The target was a DUF3806 domain-containing protein from Propionibacteriaceae.

Target sequence: MSEDFHTFDHPEANPPLIEPLDEEGREFLAEALEVAVALRLPEGMAELSQLFNDRREQWFAMGEDERPDPNDFITAVSVLVGQRLAQTLGVDWVIYTDDEGTDLALQVPADRLHEAQNLYIFPLDGIASRWPQDGDGDVLAYYEGVTRYVREQLK

Starting nanobody, numbered sequentially along the chain: QVQLQESGGGLEQAGDSLRLSCAASGLTSSRYIMGWFRQAPGKEREFVAYINELIGSTYYTNSVKGRFTISRDNAKNTVYLQMNSLKPEDTAVYYCARSSRLLFARSERDYGYWGQGTQVTVSS

Modelled complex:
């Protein structure tokens, strides 16, 4: 559960660079949402979670040479979940850059939190990590867990 | 810092096989996507293949499907491109690249780290 969240609190590491969404980031989110519409992904988190795990189980049941690339689907689910988290929590997407690379994140600003640090959520990583066989496939538990954790940290 | 170094390029005849290697340093997680791109003389760099070890998937551009195979040896921190049934159209500088943390890696802009390239020349 706590592994689904990311706070920066490592004093020896370089702090991340945080930037507002740029045109490339907005385009990425828009394209992923268009894929979600094209695939008719359900908007309810419980239904989306069931579909995600059903597709995941079907994919692993296929022979390796028959498996289609799931990346477009996983990304569309990730962005739908991230967008719903943004709406539910009243937070925005940001560009998060550290020594490993650049990613999209949701930022909960420190001035809304008991702690003196911003909280960052990474829906792409969170959902992708639930796809492998040792993942749980449980998108709903991710969504509800993130929501509950953030609400517990609010002033 | 992530550093990537390609090797294994050379001059081959059509129909031959060649294996490229990409040695990576600074990688601490297998969640990143590794890919191969190529740039023919006078053309834009184009996607060839990627491997996503987190998900367990590979993907190939249409012109190389069935002939090229991407693989990864995590113990050696090395990605390979096995190129079989080479054609003169495969002549290019081949680049290894690593994505940011994003799932997608079909476009050049999805990759934040690049090797310097290795030349493959296929004569008829």

All structures and binding effects here are computed estimates that still await experimental confirmation.

## Candidate 1

As far as binding went, combining Y to W at position 59, R to Q at 98 and S to T at 100 was predicted to be detrimental. In the starting nanobody, S100 in CDR3 rested against target T102, while Y59 and R98 only grazed target D69 and E100, respectively. The variant could not be placed reliably, and no single substitution could be blamed.

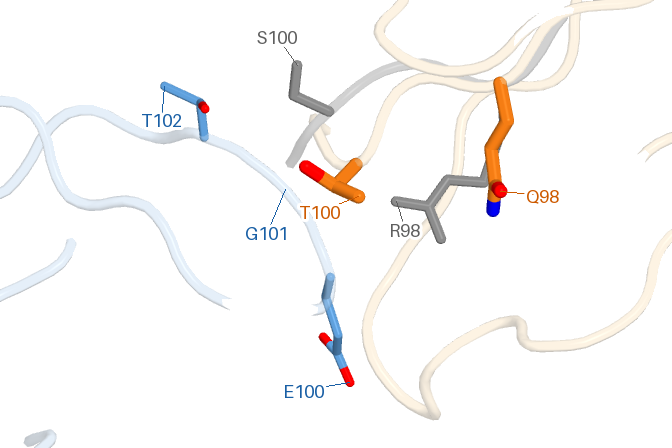
S100T and R98Q overlaid on the earlier pose near target E100, G101 and T102, with old side chains gray, new ones orange and target residues blue. These views use one predicted model apiece and draw its polar contacts as dashes; a bond that most other predictions lack is treated as absent in the text.

## Candidate 2

With Y to E at position 32, Y to F at 50 and Y to L at 59, predicted affinity declined relative to the starting design. Binder Y50 in CDR2 had hydrogen-bonded to target N71, which phenylalanine's side chain cannot do. That may have contributed, but the pose was uncertain and two other tyrosines had changed, including Y32, which had no stable contact.

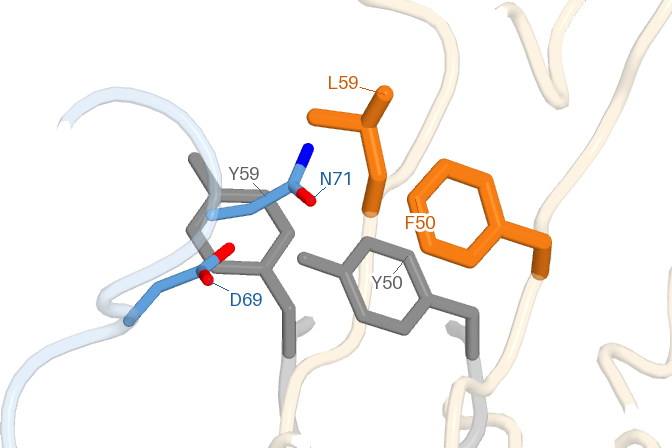
Y50F and Y59L near target D69 and N71.

## Candidate 3

The combination of I to V at position 33, I to T at 55 and Y to F at 59 was annotated as affinity-reducing in the prediction. Binder I33 had no lasting contact, but I55 had nestled against target P70, I74 and W131. A smaller, polar threonine plausibly suited that hydrophobic patch less well, although no dependable pose emerged to check this. The starting design remained the current lead.

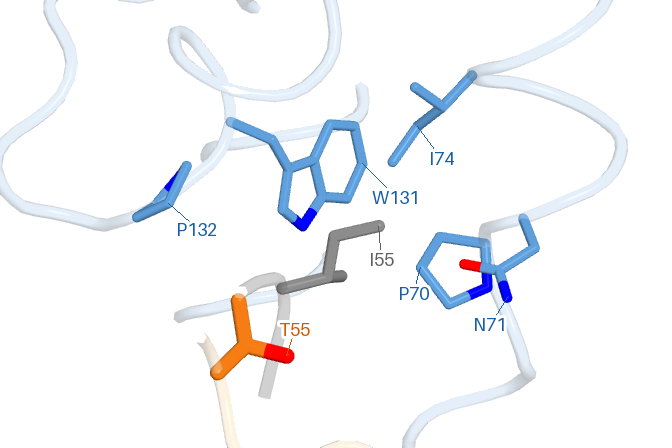
I55T overlaid on the earlier pose near target P70, I74 and W131.

## Candidate 4

Together, R to K at position 31, G to E at 56 and R to F at 101 were predicted to be highly beneficial. In CDR3, R101 had formed salt bridges with target D98 and E100 and lain against D103. In a shifted pose, F101 sat among target E24, G25, F28, I95, T102, D103 and L104. Burying a ring beside these partly hydrophobic residues may have outweighed the lost charge pairs.

Binder positions 31 and 56 had previously made no stable contact. Now K31 formed a salt bridge with target D125, and E56 lay against target F60 and P132, albeit near the like-charged D134. Binder S29 and Y32 also gained contacts along target residues 100 to 102, while Y50 and Y113 lost their hydrogen bonds. Credit could not be divided among the substitutions, and all three were carried into the current lead.

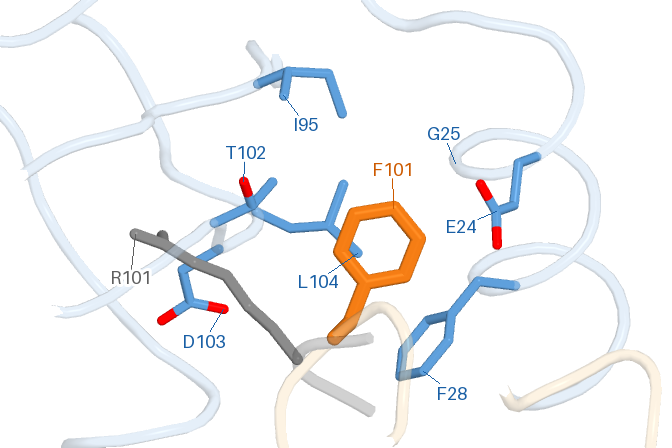
R101F among target F28, I95, T102 and L104, with the old binder overlaid on the new pose.

## Candidate 5

With I to V at position 55, E to N at 56 and Y to R at 59, modelled affinity fell far below the current lead's. These CDR2 residues had all touched the target: I55 at N71, I74, A128 and W131, E56 at F60 and P132, and Y59 at D69. Removing a charge near target D134 and offering D69 an arginine looked chemically reasonable, yet no trustworthy pose resulted, and the cause stayed unresolved.

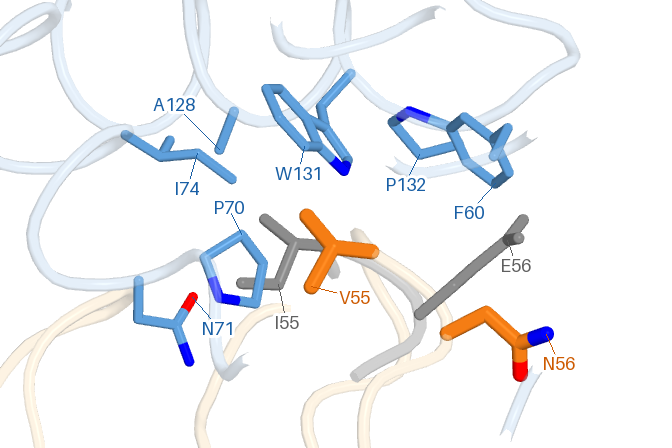
I55V and E56N near target F60, I74, W131 and P132.

## Candidate 6

The set of E to M at position 56, S to R at 57 and Y to F at 59 was annotated as strongly affinity-reducing in silico. Binder S57 had fitted against target W59 and P70, where a long arginine might have been crowded. With the pose uncertain and three substitutions made at once, this remained a guess.

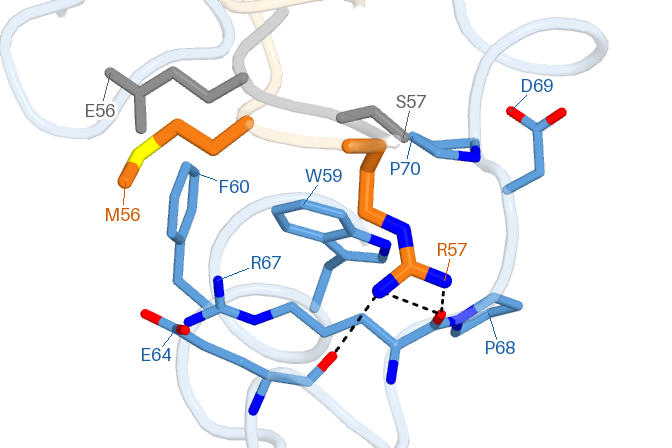
S57R and E56M near target W59, F60, D69 and P70.

## Candidate 7

For binding, S to R at position 100 was predicted to be beneficial. The binder's serine had hydrogen-bonded to target E24, whereas arginine formed salt bridges with both D22 and E24. Its reach and positive charge apparently suited this acidic pair. Nearby, binder F101 lost contact with target E24 and G25, F104 gained target L104 and L124, and the L103 backbone hydrogen-bonded to target N71. This candidate became the current lead.

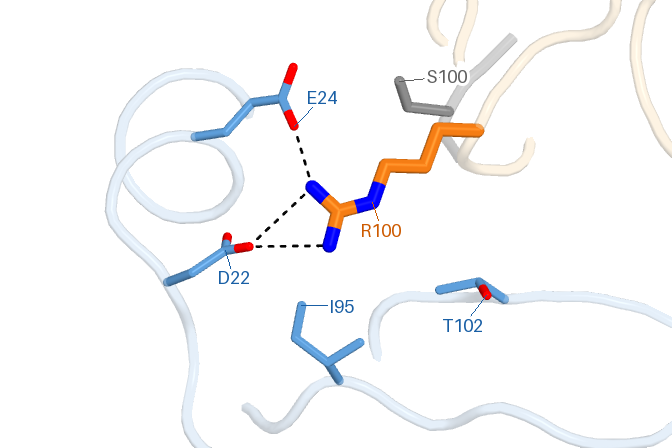
S100R beside target D22 and E24.

## Candidate 8

After D to W at position 110, computed affinity dropped sharply relative to the current lead. This CDR3 aspartate had only brushed target F28. Tryptophan lay against target I95, T102 and L104, but the pose shifted, and binder L27, S29 and Y32 lost contacts with target residues 99 to 101. The large ring may have competed for the surface used by binder F101, at a cost that new contacts elsewhere did not repay.

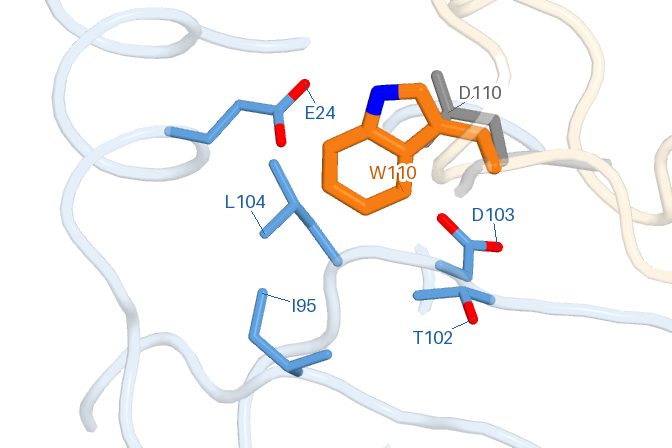
D110W near target I95, T102 and L104, with the old binder overlaid on the new pose.

## Candidate 9

The prediction for R to A at position 109 was affinity-neutral. The binder's arginine had formed salt bridges with target E27 and E31, while alanine merely skimmed E24. Binder R106 picked up a salt bridge to E31, which perhaps compensated. The current lead kept R109.

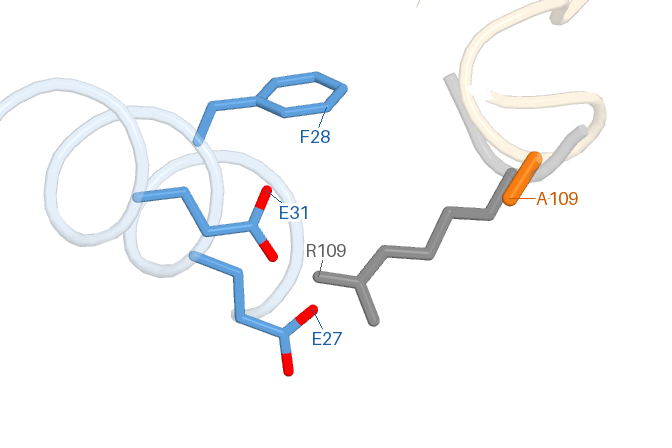
R109A near target E27, F28 and E31.

## Candidate 10

As far as binding went, N to T at position 52 was predicted to help. This CDR2 asparagine had hydrogen-bonded to target N71, and threonine made no persistent contact, so any benefit was probably indirect. The backbone hydrogen bond to N71 passed from binder L103 to F104, which also traded contacts with target L104 and L124 for E31. Binder F101 regained target G25. These rearrangements did not clearly explain the gain, but T52 joined the current lead.

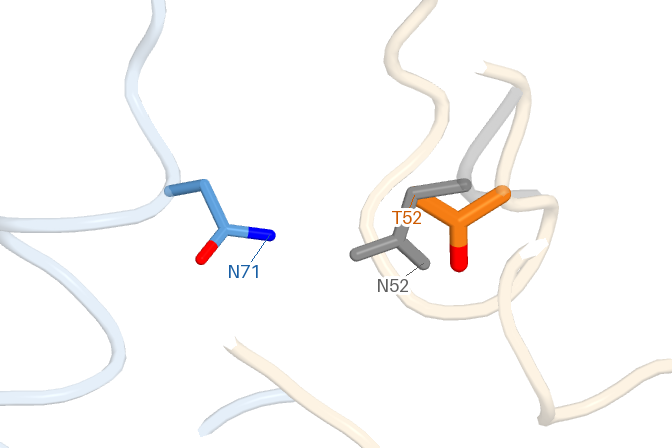
N52T beside target N71.

## Candidate 11

In silico, L to T at position 102 left affinity far below that of the current lead. The CDR3 leucine had lain against target D103, L124 and D125. Threonine offered only a hydrogen bond to D125, and binder K31 and F104 lost close contact with target D125 and A32, respectively. Leucine's nonpolar bulk seemed to matter more than that bond or the salt bridges gained by binder R106 and R109.

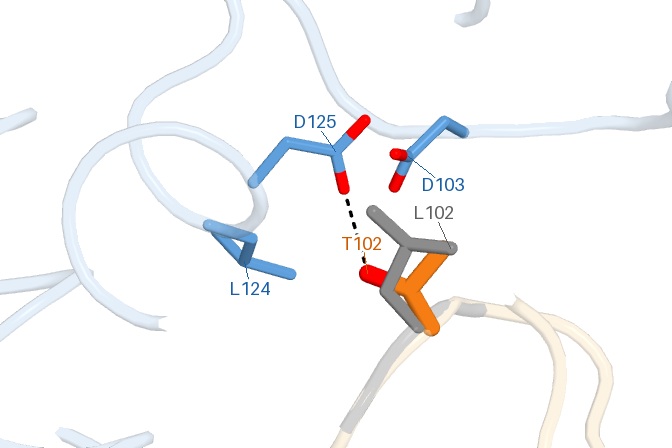
L102T near target D103, L124 and D125.

## Candidate 12

Tried again in the updated lead, D to W at position 110 was annotated as strongly affinity-reducing by prediction. The aspartate had sat near the like-charged target E31. Tryptophan removed that repulsion and touched target G25, F28, I95, T102 and L104, all partners of binder F101. The pose shifted again, breaking the salt bridge from binder K31 to target D125 and the contact from binder S29 to target E100. Both attempts suggested that a second ring here disturbed CDR1's fit.

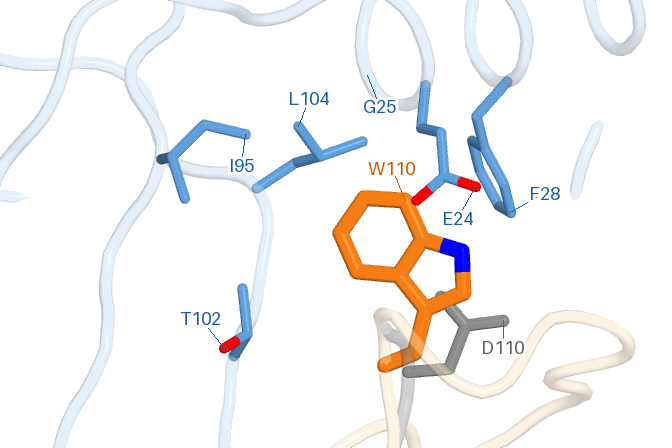
D110W near target F28, I95, T102 and L104, with the old binder overlaid on the new pose.

## Candidate 13

For binding, A to S at position 105 was predicted to be detrimental. Both side chains at this CDR3 position only grazed target N71, so the contacts did not explain the decline.

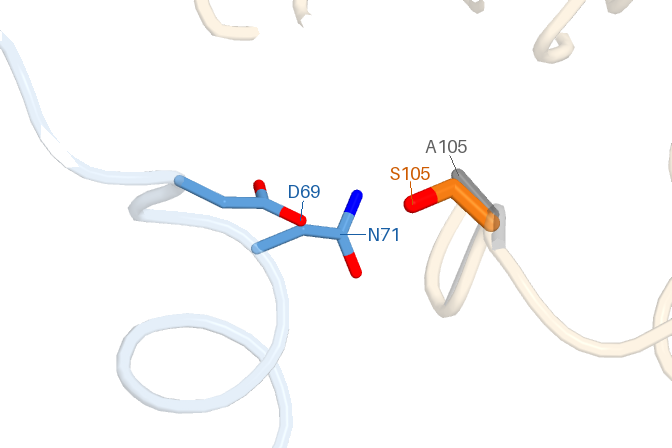
A105S near target D69 and N71.

## Candidate 14

With R to T at position 98, predicted affinity declined steeply from the current lead. Binder R98, at the base of CDR3, had made only glancing contact with target E100 and G101, yet the variant could not be placed with confidence. The arginine may have supported the loop's shape or supplied useful positive charge near an acidic surface.

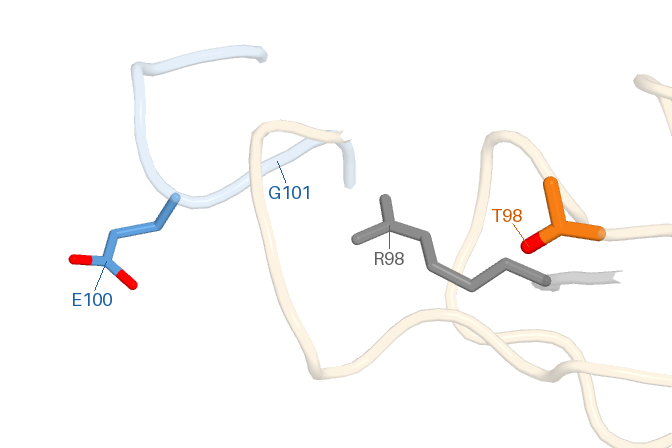
R98T near target E100 and G101.

## Candidate 15

The computed annotation for R to D at position 98 was strongly affinity-reducing. Aspartate made no stable target contact, and a new salt bridge from binder R109 to target E31 did not offset the loss. Since neutral threonine had also fared much worse, losing arginine seemed a likelier cause than repulsion alone.

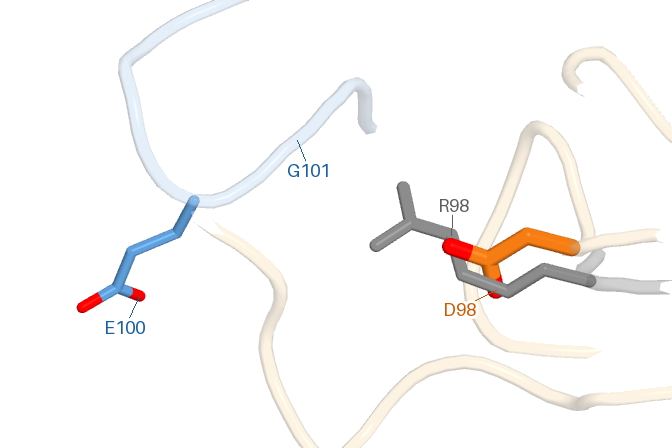
R98D near target E100 and G101.

## Final design and target preferences

Candidate 10 was the best design overall, with a confidently modelled interface and predicted binding far better than at the start. It carried K31, T52, E56, R100 and F101.

Final sequence: QVQLQESGGGLEQAGDSLRLSCAASGLTSSKYIMGWFRQAPGKEREFVAYITELIESTYYTNSVKGRFTISRDNAKNTVYLQMNSLKPEDTAVYYCARSRFLLFARSERDYGYWGQGTQVTVSS

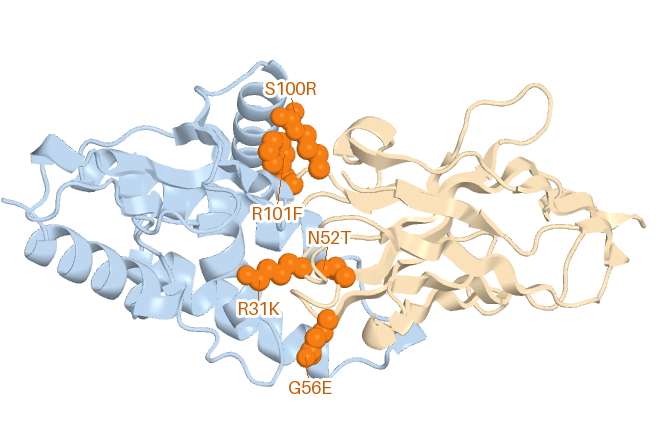
The final complex, with the target pale blue, the binder pale orange and side chains that differ from the start as orange spheres.

The predictions favored a hydrophobic CDR3 core. Binder F101 lay against target F28, I95 and L104, L102 against L124, L103 against I74 and A128, and F104 against F28 and A32. Of these, only L102 was tested alone, and leucine was much preferred to threonine. In CDR2, binder L54 and I55 extended this nonpolar surface across target A128 and I74.

Around that core, the predictions favored positive side chains that reached acidic residues. The clearest case was binder R100 with target D22 and E24. Binder K31 paired with target D125 but was never introduced alone, and R109's salt bridges appeared dispensable. Arginine at binder position 98, threonine at 52 and alanine at 105 were preferred despite little direct contact.

The predictions disfavored tryptophan at binder position 110, threonine at 102, serine at 105 and replacement of R98. Every combination that altered binder Y59 also fared worse, although its own role was never isolated.